# Nanobody replacements against the HigA family addiction module antidote protein of Burkholderiales

Target HigA sequence: MITMHPGEYLQVSYMEPHGLTQKDLAASLGVSTAAVSRLLAGKSDLSPEMAVRLQLVFGRSAESWMSMQTSHSLALAKAALDPASVRPIFLGEKDAA

Starting nanobody sequence, numbered sequentially: EVQLVESGGGTVQPGGSLRLSCEVSGTISSINAMGWDRQAPGKQRELVATITSTGSTYYADSVKGRFAISRDKDKNTVYLEMNNLKPEDTAVYYCDVPVVLPRTGAIRDSWGQGTQVTVSS

Predicted structure:
């Protein structure tokens, strides 16, 4: 299942439809335009601090932003991991592995 | 000004299915994302699913693989197909679109009155 990076969600849900620029967003969030640019490009994870800033600016809860980031990060990690490189721990009535 | 009208809720047994609809009227951009939130009694409203104008989707972990969001090609109606429903899915479901508030100019999520979904044995 393909999941959206929170930066893409921010771009397509809040910025593009309303003509909000990266400069305006950075000013409202109280962060650098470089930080906004990296987030929107999907080149940085959305931090808990940024999630709180976005809640203050747009009203969508910080928990929603973090859930979206977590889902995206997990999807990437799952896709990159070779399941054969990881084994269950077997603790039985004989020696542990 | 934007108006959102949710429908399609109801009572079903665990494992059942429902299809929610949301009609959006008023002035919105054709490229707005639209989505669904839900709120169970005593809990915070949570984002359930969203779909962009290009068809990209997001789902909360608790509903992945069971729910599917879609939208009409006209882009003013969004649907939530809910399958294999569980008691923990019981909530009021709200359609959501971020809009510019007329009084303040702020960009905020907007939602309708909601539609009740109840999953009980």
């Amino acid at each position: 299942m393909i999941t959206m990076h929170p930066g893409e969600y921010l771009q397509v849900s809040y910025m593009e439809p309303h003509g909000l620029t990266q400069k305006d967003l950075a000013a409202s969030l109280g962060v650098s335009t470089a930080a906004v640019s990296r987030l929107l490009a999907g080149k940085s994870d959305l931090s808990p601090e940024m999630a709180v800033r976005l809640q203050l600016v747009f009203g969508r809860s910080a928990e929603s932003w973090m859930s979206m980031q977590t889902s995206h990060s997990l999807a990437l990690a799952k896709a990159a991991l070779d399941p054969a490189s990881v084994r269950p721990i077997f603790l039985g009535e004989k020696d542990a592995a | 000004e934007v108006q959102l009208v949710e429908s399609g809720g109801g009572t079903v047994q665990p494992g059942g299915s429902l299809r929610l609809s949301c009609e959006v009227s008023g002035t919105i951009s054709s490229i707005n994302a639209m989505g669904w939130d839900r709120q169970a009694p005593g809990k915070q409203r949570e984002l359930v699913a969203t779909i962009t104008s290009t068809g990209s989707t997001y789902y909360a972990d608790s509903v992945k693989g069971r729910f599917a969001i879609s939208r009409d090609k006209d882009k003013n109606t969004v649907y939530l197909e809910m399958n294999n429903l569980k008691p923990e899915d019981t909530a009021v479901y709200y359609c959501d679109v971020p809009v510019v508030l007329p009084r303040t100019g702020a960009i905020r999520d907007s939602w309708g009155q909601g539609t009740q979904v109840t999953v009980s044995s």

All structures and binding effects described here came from computation rather than experiment.

## Y to F at positions 58 and 59

Binder Y58 lay against target M68, while Y59 had no stable partner. With both changed to phenylalanine, the mutant far outperformed the starting design in silico and became the baseline, the best design so far and the parent for further replacements.

Binder F58 spread across target S67, M68 and S71, whereas F59 only grazed S71. Losing the hydroxyl may have let ring 58 settle against this helix, although neither replacement was tested alone.

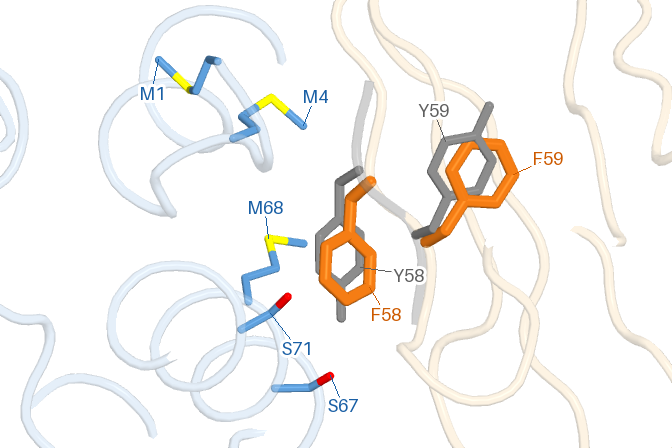
Y to F at positions 58 and 59 near target S67, M68 and S71, with old side chains gray, new ones orange and target residues blue. Each close-up shows one of several predicted models, with close polar atoms joined by dashes; the description keeps to bonds found in a majority of the models.

## F to K at position 59, D to L at position 96

Lysine replaced binder F59, which grazed target S71, and leucine replaced D96, which formed a salt bridge with target R60. Predicted affinity was lower, and the baseline stood. Binder K59 remained marginal and L96 scarcely reached the arginine, so the lost charge pair was the likelier cause.

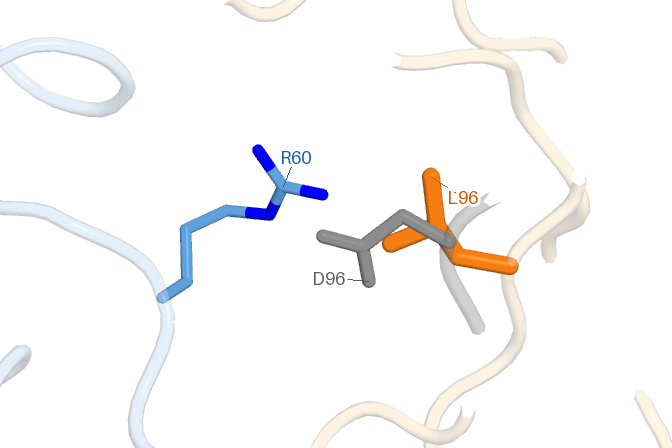
D to L at position 96 beside target R60.

## T to R at position 54, D to Q at position 109

Binder T54, without a steady contact, became arginine. Glutamine replaced D109, which hydrogen-bonded to target Y14 and the target F58 backbone and formed a salt bridge with R60. The mutant came out ahead in the prediction and became the baseline.

Binder R54 packed against target V12 and paired with E16. Binder Q109 kept both hydrogen bonds, although positions 109 and 37 lost their salt bridges to target R60. The new charge pair plausibly helped offset those losses.

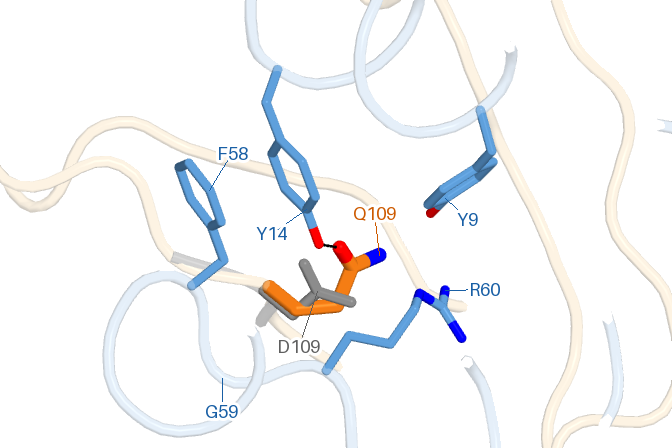
D to Q at position 109 among target Y14, F58 and R60.

## T to R at position 50, T to I at position 57

Arginine replaced binder T50, which rested on target Y9, and isoleucine replaced T57, whose backbone bonded to that of target M4. The mutant scored far below the baseline and was dropped. No reliable pose emerged, so crowding by the long arginine remained only a conjecture.

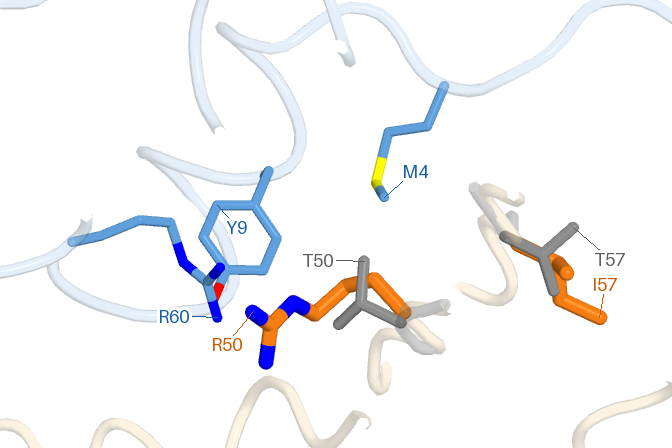
T to R at position 50 and T to I at position 57, overlaid on the earlier pose near target M4, Y9 and R60.

## S to A at position 29, T to W at position 57, F to Y at position 59

Binder S29 skimmed target P17 and H18, T57 bonded to the target M4 backbone, and F59 grazed target S71. Changing them to alanine, tryptophan and tyrosine was expected to enhance affinity, and all three entered the baseline.

Binder W57 kept the backbone bond, added one to target T3 and packed against I2 and T3. The other two stayed peripheral, suggesting that the broad indole on the target's N-terminal segment supplied the gain.

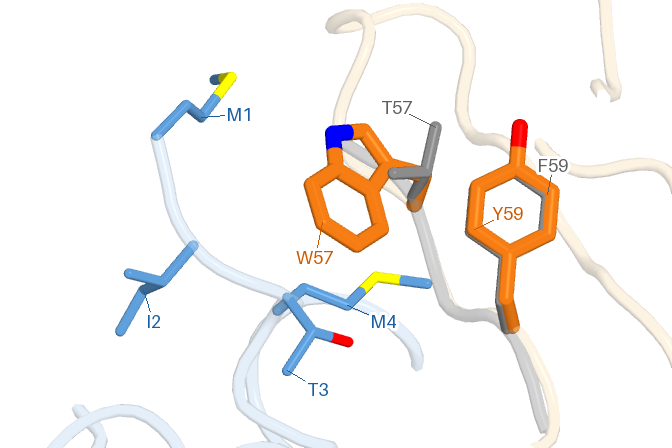
T to W at position 57 and F to Y at position 59, with target M1 to M4.

## S to W at position 30, S to H at position 56, Q to R at position 109

Binder S30 brushed target P17, S56 contacted target M4 and E8, and Q109 engaged target Y14, F58 and R60. With tryptophan, histidine and arginine in their places, predicted affinity was much lower, and the baseline held.

Binder W30 and H56 kept their partners, but R109 lost its hydrogen bonds and sat close to target R60. Repulsion between the arginines may explain why the pose shifted.

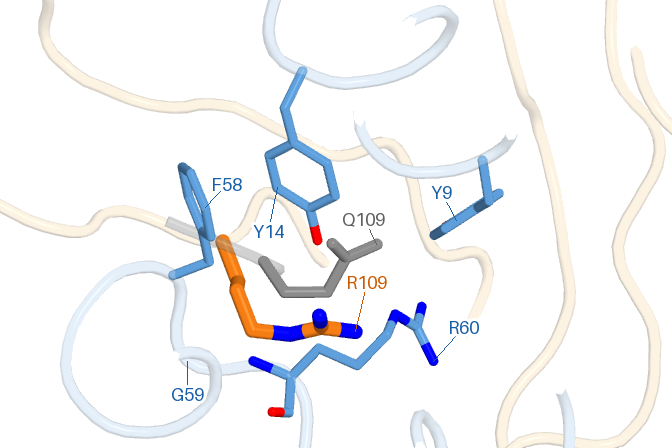
Q to R at position 109 near target Y14, F58 and R60.

## R to K at position 54, D to W at position 96

Lysine replaced binder R54, which contacted target V12 and E16, and tryptophan replaced D96, the partner of target R60. The mutant greatly underperformed in silico and was discarded. Binder K54 preserved both contacts, while W96 packed against target Y9 and R60. Trading a salt bridge for bulk probably did the damage.

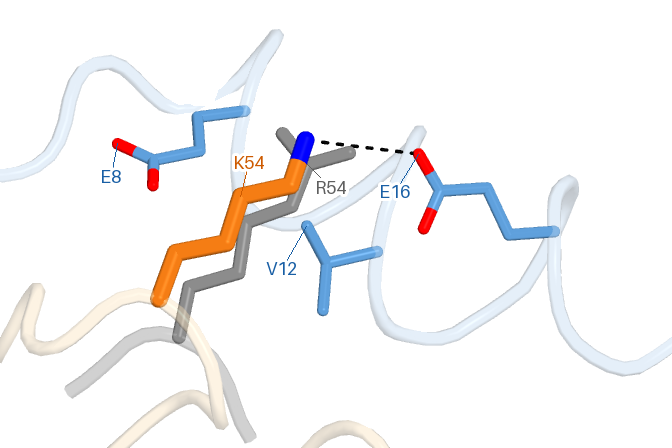
R to K at position 54 near target V12 and E16.

## R to T at position 54, W to R at position 57, F to Y at position 58

Binder R54 engaged target V12 and E16, W57 covered target I2 and T3, and binder F58 lay on target S67, M68 and S71. The mutant with threonine, arginine and tyrosine there came out behind in the prediction and was not kept.

Binder Y58 retained the helix contacts, but T54 and R57 hardly reached the target. The missing salt bridge and N-terminal contacts were the likely costs.

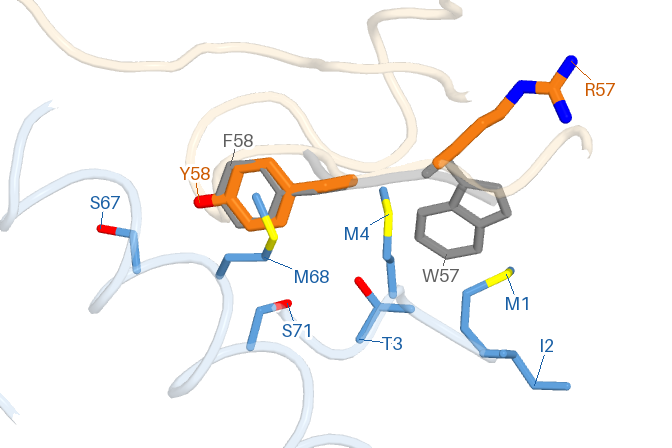
W to R at position 57 and F to Y at position 58 near target T3, M4 and M68.

## W to T at position 57, F to Y at position 58, Q to E at position 109

Binder W57, on target I2 and T3, and binder F58, on the target helix around M68, reverted to threonine and tyrosine. Glutamate replaced Q109, which engaged target Y14, F58 and R60. The mutant scored far below the baseline, which was retained.

Binder E109 gained a salt bridge with target R60 and a hydrogen bond to Y9. Binder Y58 kept its contacts, but T57 held only the backbone bond to target M4. Lost tryptophan packing probably contributed, though the contacts did not explain so large a drop.

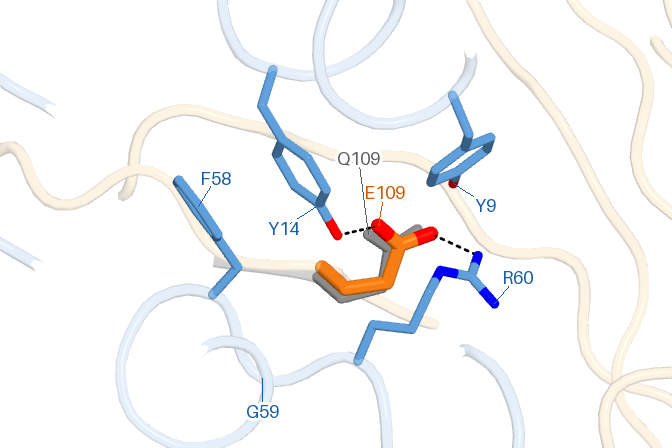
Q to E at position 109 among target Y9, Y14 and R60.

## T to K at position 52, R to T at position 108

Binder T52, packed against target M4 and V12, became lysine. Threonine replaced R108, which bonded to the backbone of target L56 and V57 and lay on target F58. The pair was expected to reduce affinity sharply and was rejected.

Binder K52 exchanged target M4 for a salt bridge with E8, and T108 bonded only to the target F58 backbone. Threonine was probably too short to reach arginine's partners.

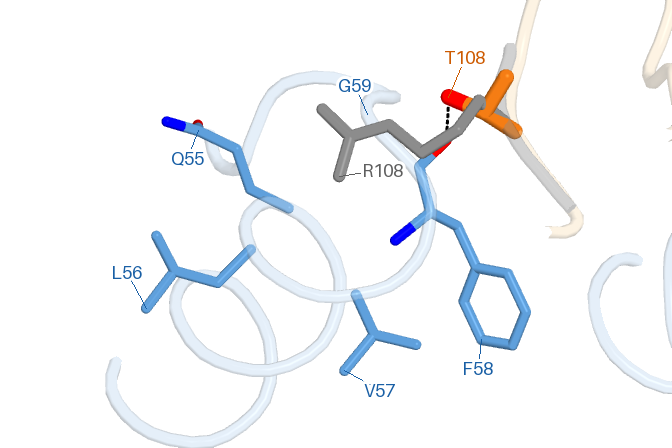
R to T at position 108 beside target L56, V57 and F58.

## W to I at position 57, V to T at position 100

Isoleucine replaced binder W57, which lay along target I2 to M4, and threonine replaced V100, which skimmed target H18. Predicted affinity was lower, leaving the baseline unchanged. Binder T100 gained a hydrogen bond to the histidine, apparently too little to compensate for I57 merely brushing target M4.

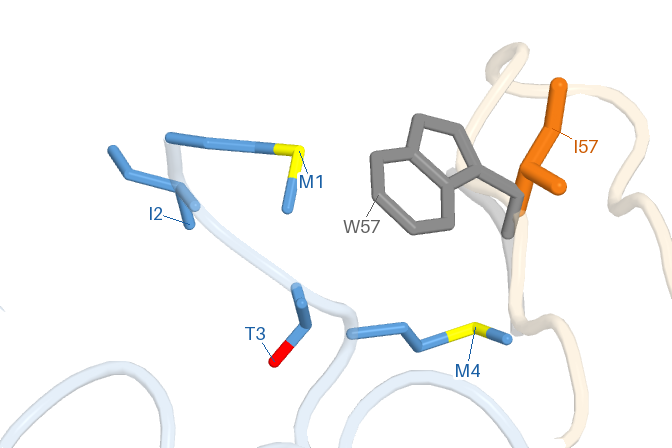
W to I at position 57 beside target M1 to M4.

## T to Y at position 50, G to Y at position 55, R to M at position 108

Tyrosines replaced binder T50, on target Y9, and G55, at the edge of target M1. Methionine replaced R108, which contacted target L56 to F58. The mutant came out far behind in the prediction and was dropped.

Binder Y50 added target M4 and M68, while Y55 found no stable partner. Binder M108 still packed against target F58 but lacked arginine's hydrogen bonds. That loss, with loosened contacts at binder W57, may have outweighed the added packing.

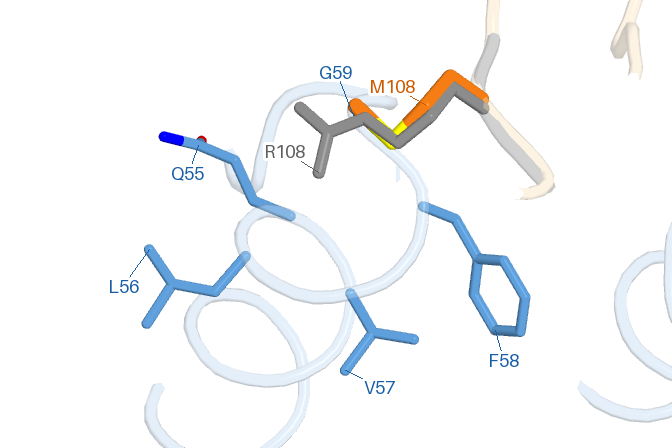
R to M at position 108 beside target L56, V57 and F58.

## S to W at position 30, P to Y at position 98

Binder S30, which brushed target P17, became tryptophan, and P98, which rested on target Y14, became tyrosine. The mutant scored far below the baseline and was set aside. It could not be placed reliably, so contacts offered no explanation, although proline may have helped shape the CDR3 loop.

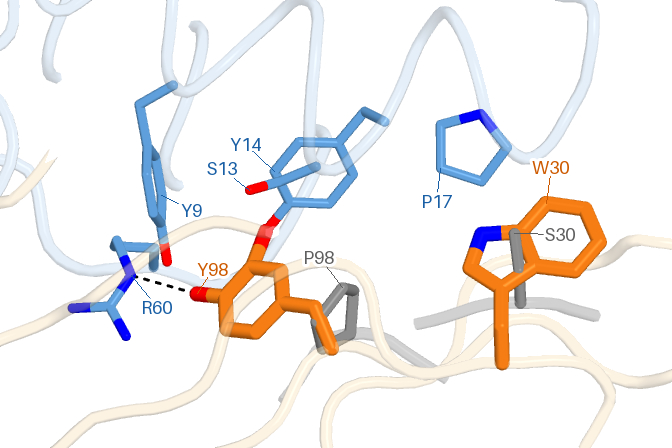
S to W at position 30 and P to Y at position 98, with target Y14 and P17.

## D to Q at position 96, I to V at position 107

Glutamine replaced binder D96, paired with target R60, and valine replaced I107, nestled among target Y14, H18, L20 and F58. The mutant underperformed in silico and was not kept. Binder Q96 offered the arginine only a hydrogen bond, and the shorter V107 lost target Y14. Either could account for the decline.

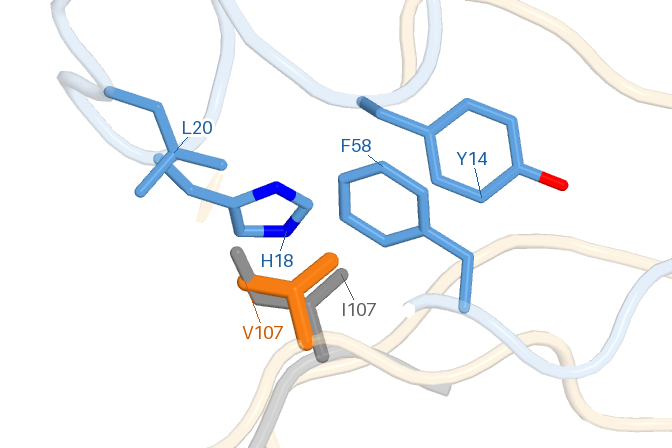
I to V at position 107 among target Y14, H18, L20 and F58.

## W to F at position 57, F to S at position 58, V to L at position 100

Binder W57 covered target I2 and T3, binder F58 lay on target S67, M68 and S71, and V100 skimmed target H18. Phenylalanine, serine and leucine in their places were expected to reduce affinity, so the baseline stood.

Binder F57 packed against target M1 instead, while S58 and L100 made only glancing contacts. The smaller side chains at 57 and 58 probably buried less surface.

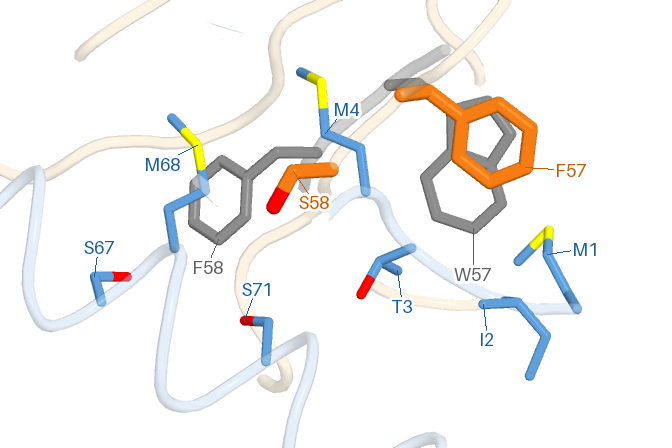
W to F at position 57 and F to S at position 58 near target M1, M4 and M68.

## F to L at position 58, Y to P at position 59

Leucine replaced binder F58, on target S67, M68 and S71, and proline replaced Y59, which grazed target S71. Predicted affinity was far lower, and both were discarded. Binder L58 lost target S67, and binder L47 and W57 also lost contacts. Proline may have distorted the strand supporting this patch.

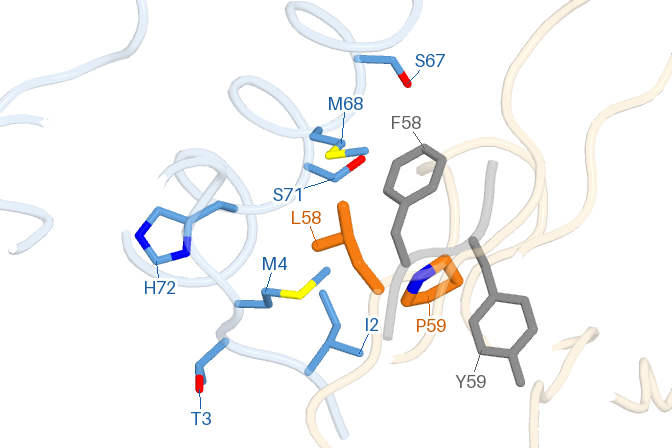
F to L at position 58 and Y to P at position 59 near target S67, M68 and S71.

## A to K at position 33, T to I at position 50

Binder A33, against target Y9 and S13, became lysine, and T50, also against target Y9, became isoleucine. The mutant greatly underperformed in silico and was rejected. Binder I50 gained target M4 and M68, but K33 brought positive charge near target R60, and binder N32 lost its hydrogen bond to target V12. Repulsion and crowding were both plausible causes.

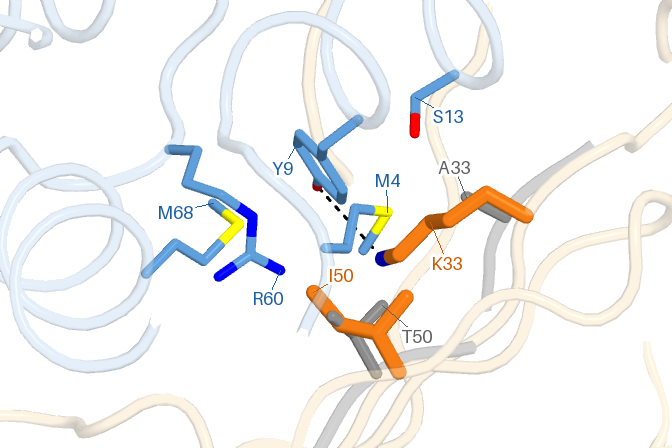
A to K at position 33 and T to I at position 50 near target Y9, S13 and R60.

## R to G at position 54, G to Y at position 55, S to D at position 56

Binder R54 engaged target V12 and E16, G55 brushed target M1, and S56 touched target M4 and hydrogen-bonded to E8. With glycine, tyrosine and aspartate there, the mutant scored below the baseline and was dropped. Neither G54 nor Y55 held a contact, and binder D56 faced the acidic target E8. A lost salt bridge and new repulsion probably combined.

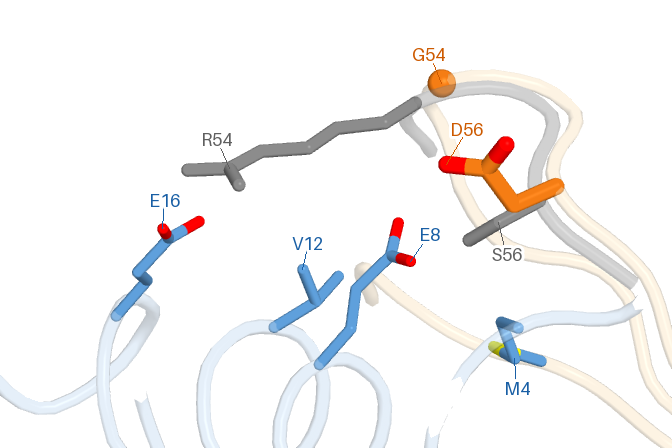
R to G at position 54 and S to D at position 56 near target E8, V12 and E16.

## The final design and the target's preferences

The best design came out far ahead of the start in the prediction. It carried S to A at position 29, T to R at 54, T to W at 57, Y to F at 58 and D to Q at 109, with position 59 back to tyrosine.

Final sequence: EVQLVESGGGTVQPGGSLRLSCEVSGTIASINAMGWDRQAPGKQRELVATITSRGSWFYADSVKGRFAISRDKDKNTVYLEMNNLKPEDTAVYYCDVPVVLPRTGAIRQSWGQGTQVTVSS

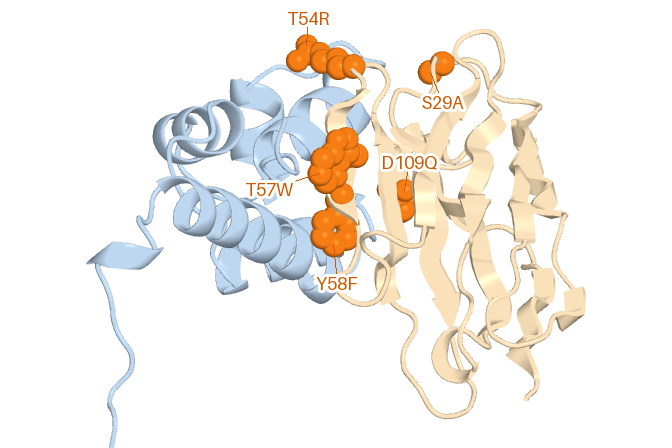
The final complex, with the target pale blue, the binder pale orange and side chains differing from the start as orange spheres.

Because replacements always came in groups, preferences at single positions remained inferences. In the binder's CDR2 region, the predictions favored tryptophan at 57 along target I2 to M4, phenylalanine at 58 against the helix around target M68, and a positive residue at 54 facing target E16.

In CDR3 they favored aspartate at 96 for target R60, proline at 98 on target Y14, and isoleucine at 107 among target Y14, H18, L20 and F58. Arginine at 108 and neutral glutamine at 109 supplied the hydrogen bonds.

The predictions disfavored mutants with positive charge near target R60, negative charge near target E8, larger residues at binder position 50, or proline at 59. Extra contacts did not raise predicted affinity when these anchors were weakened in the same mutant.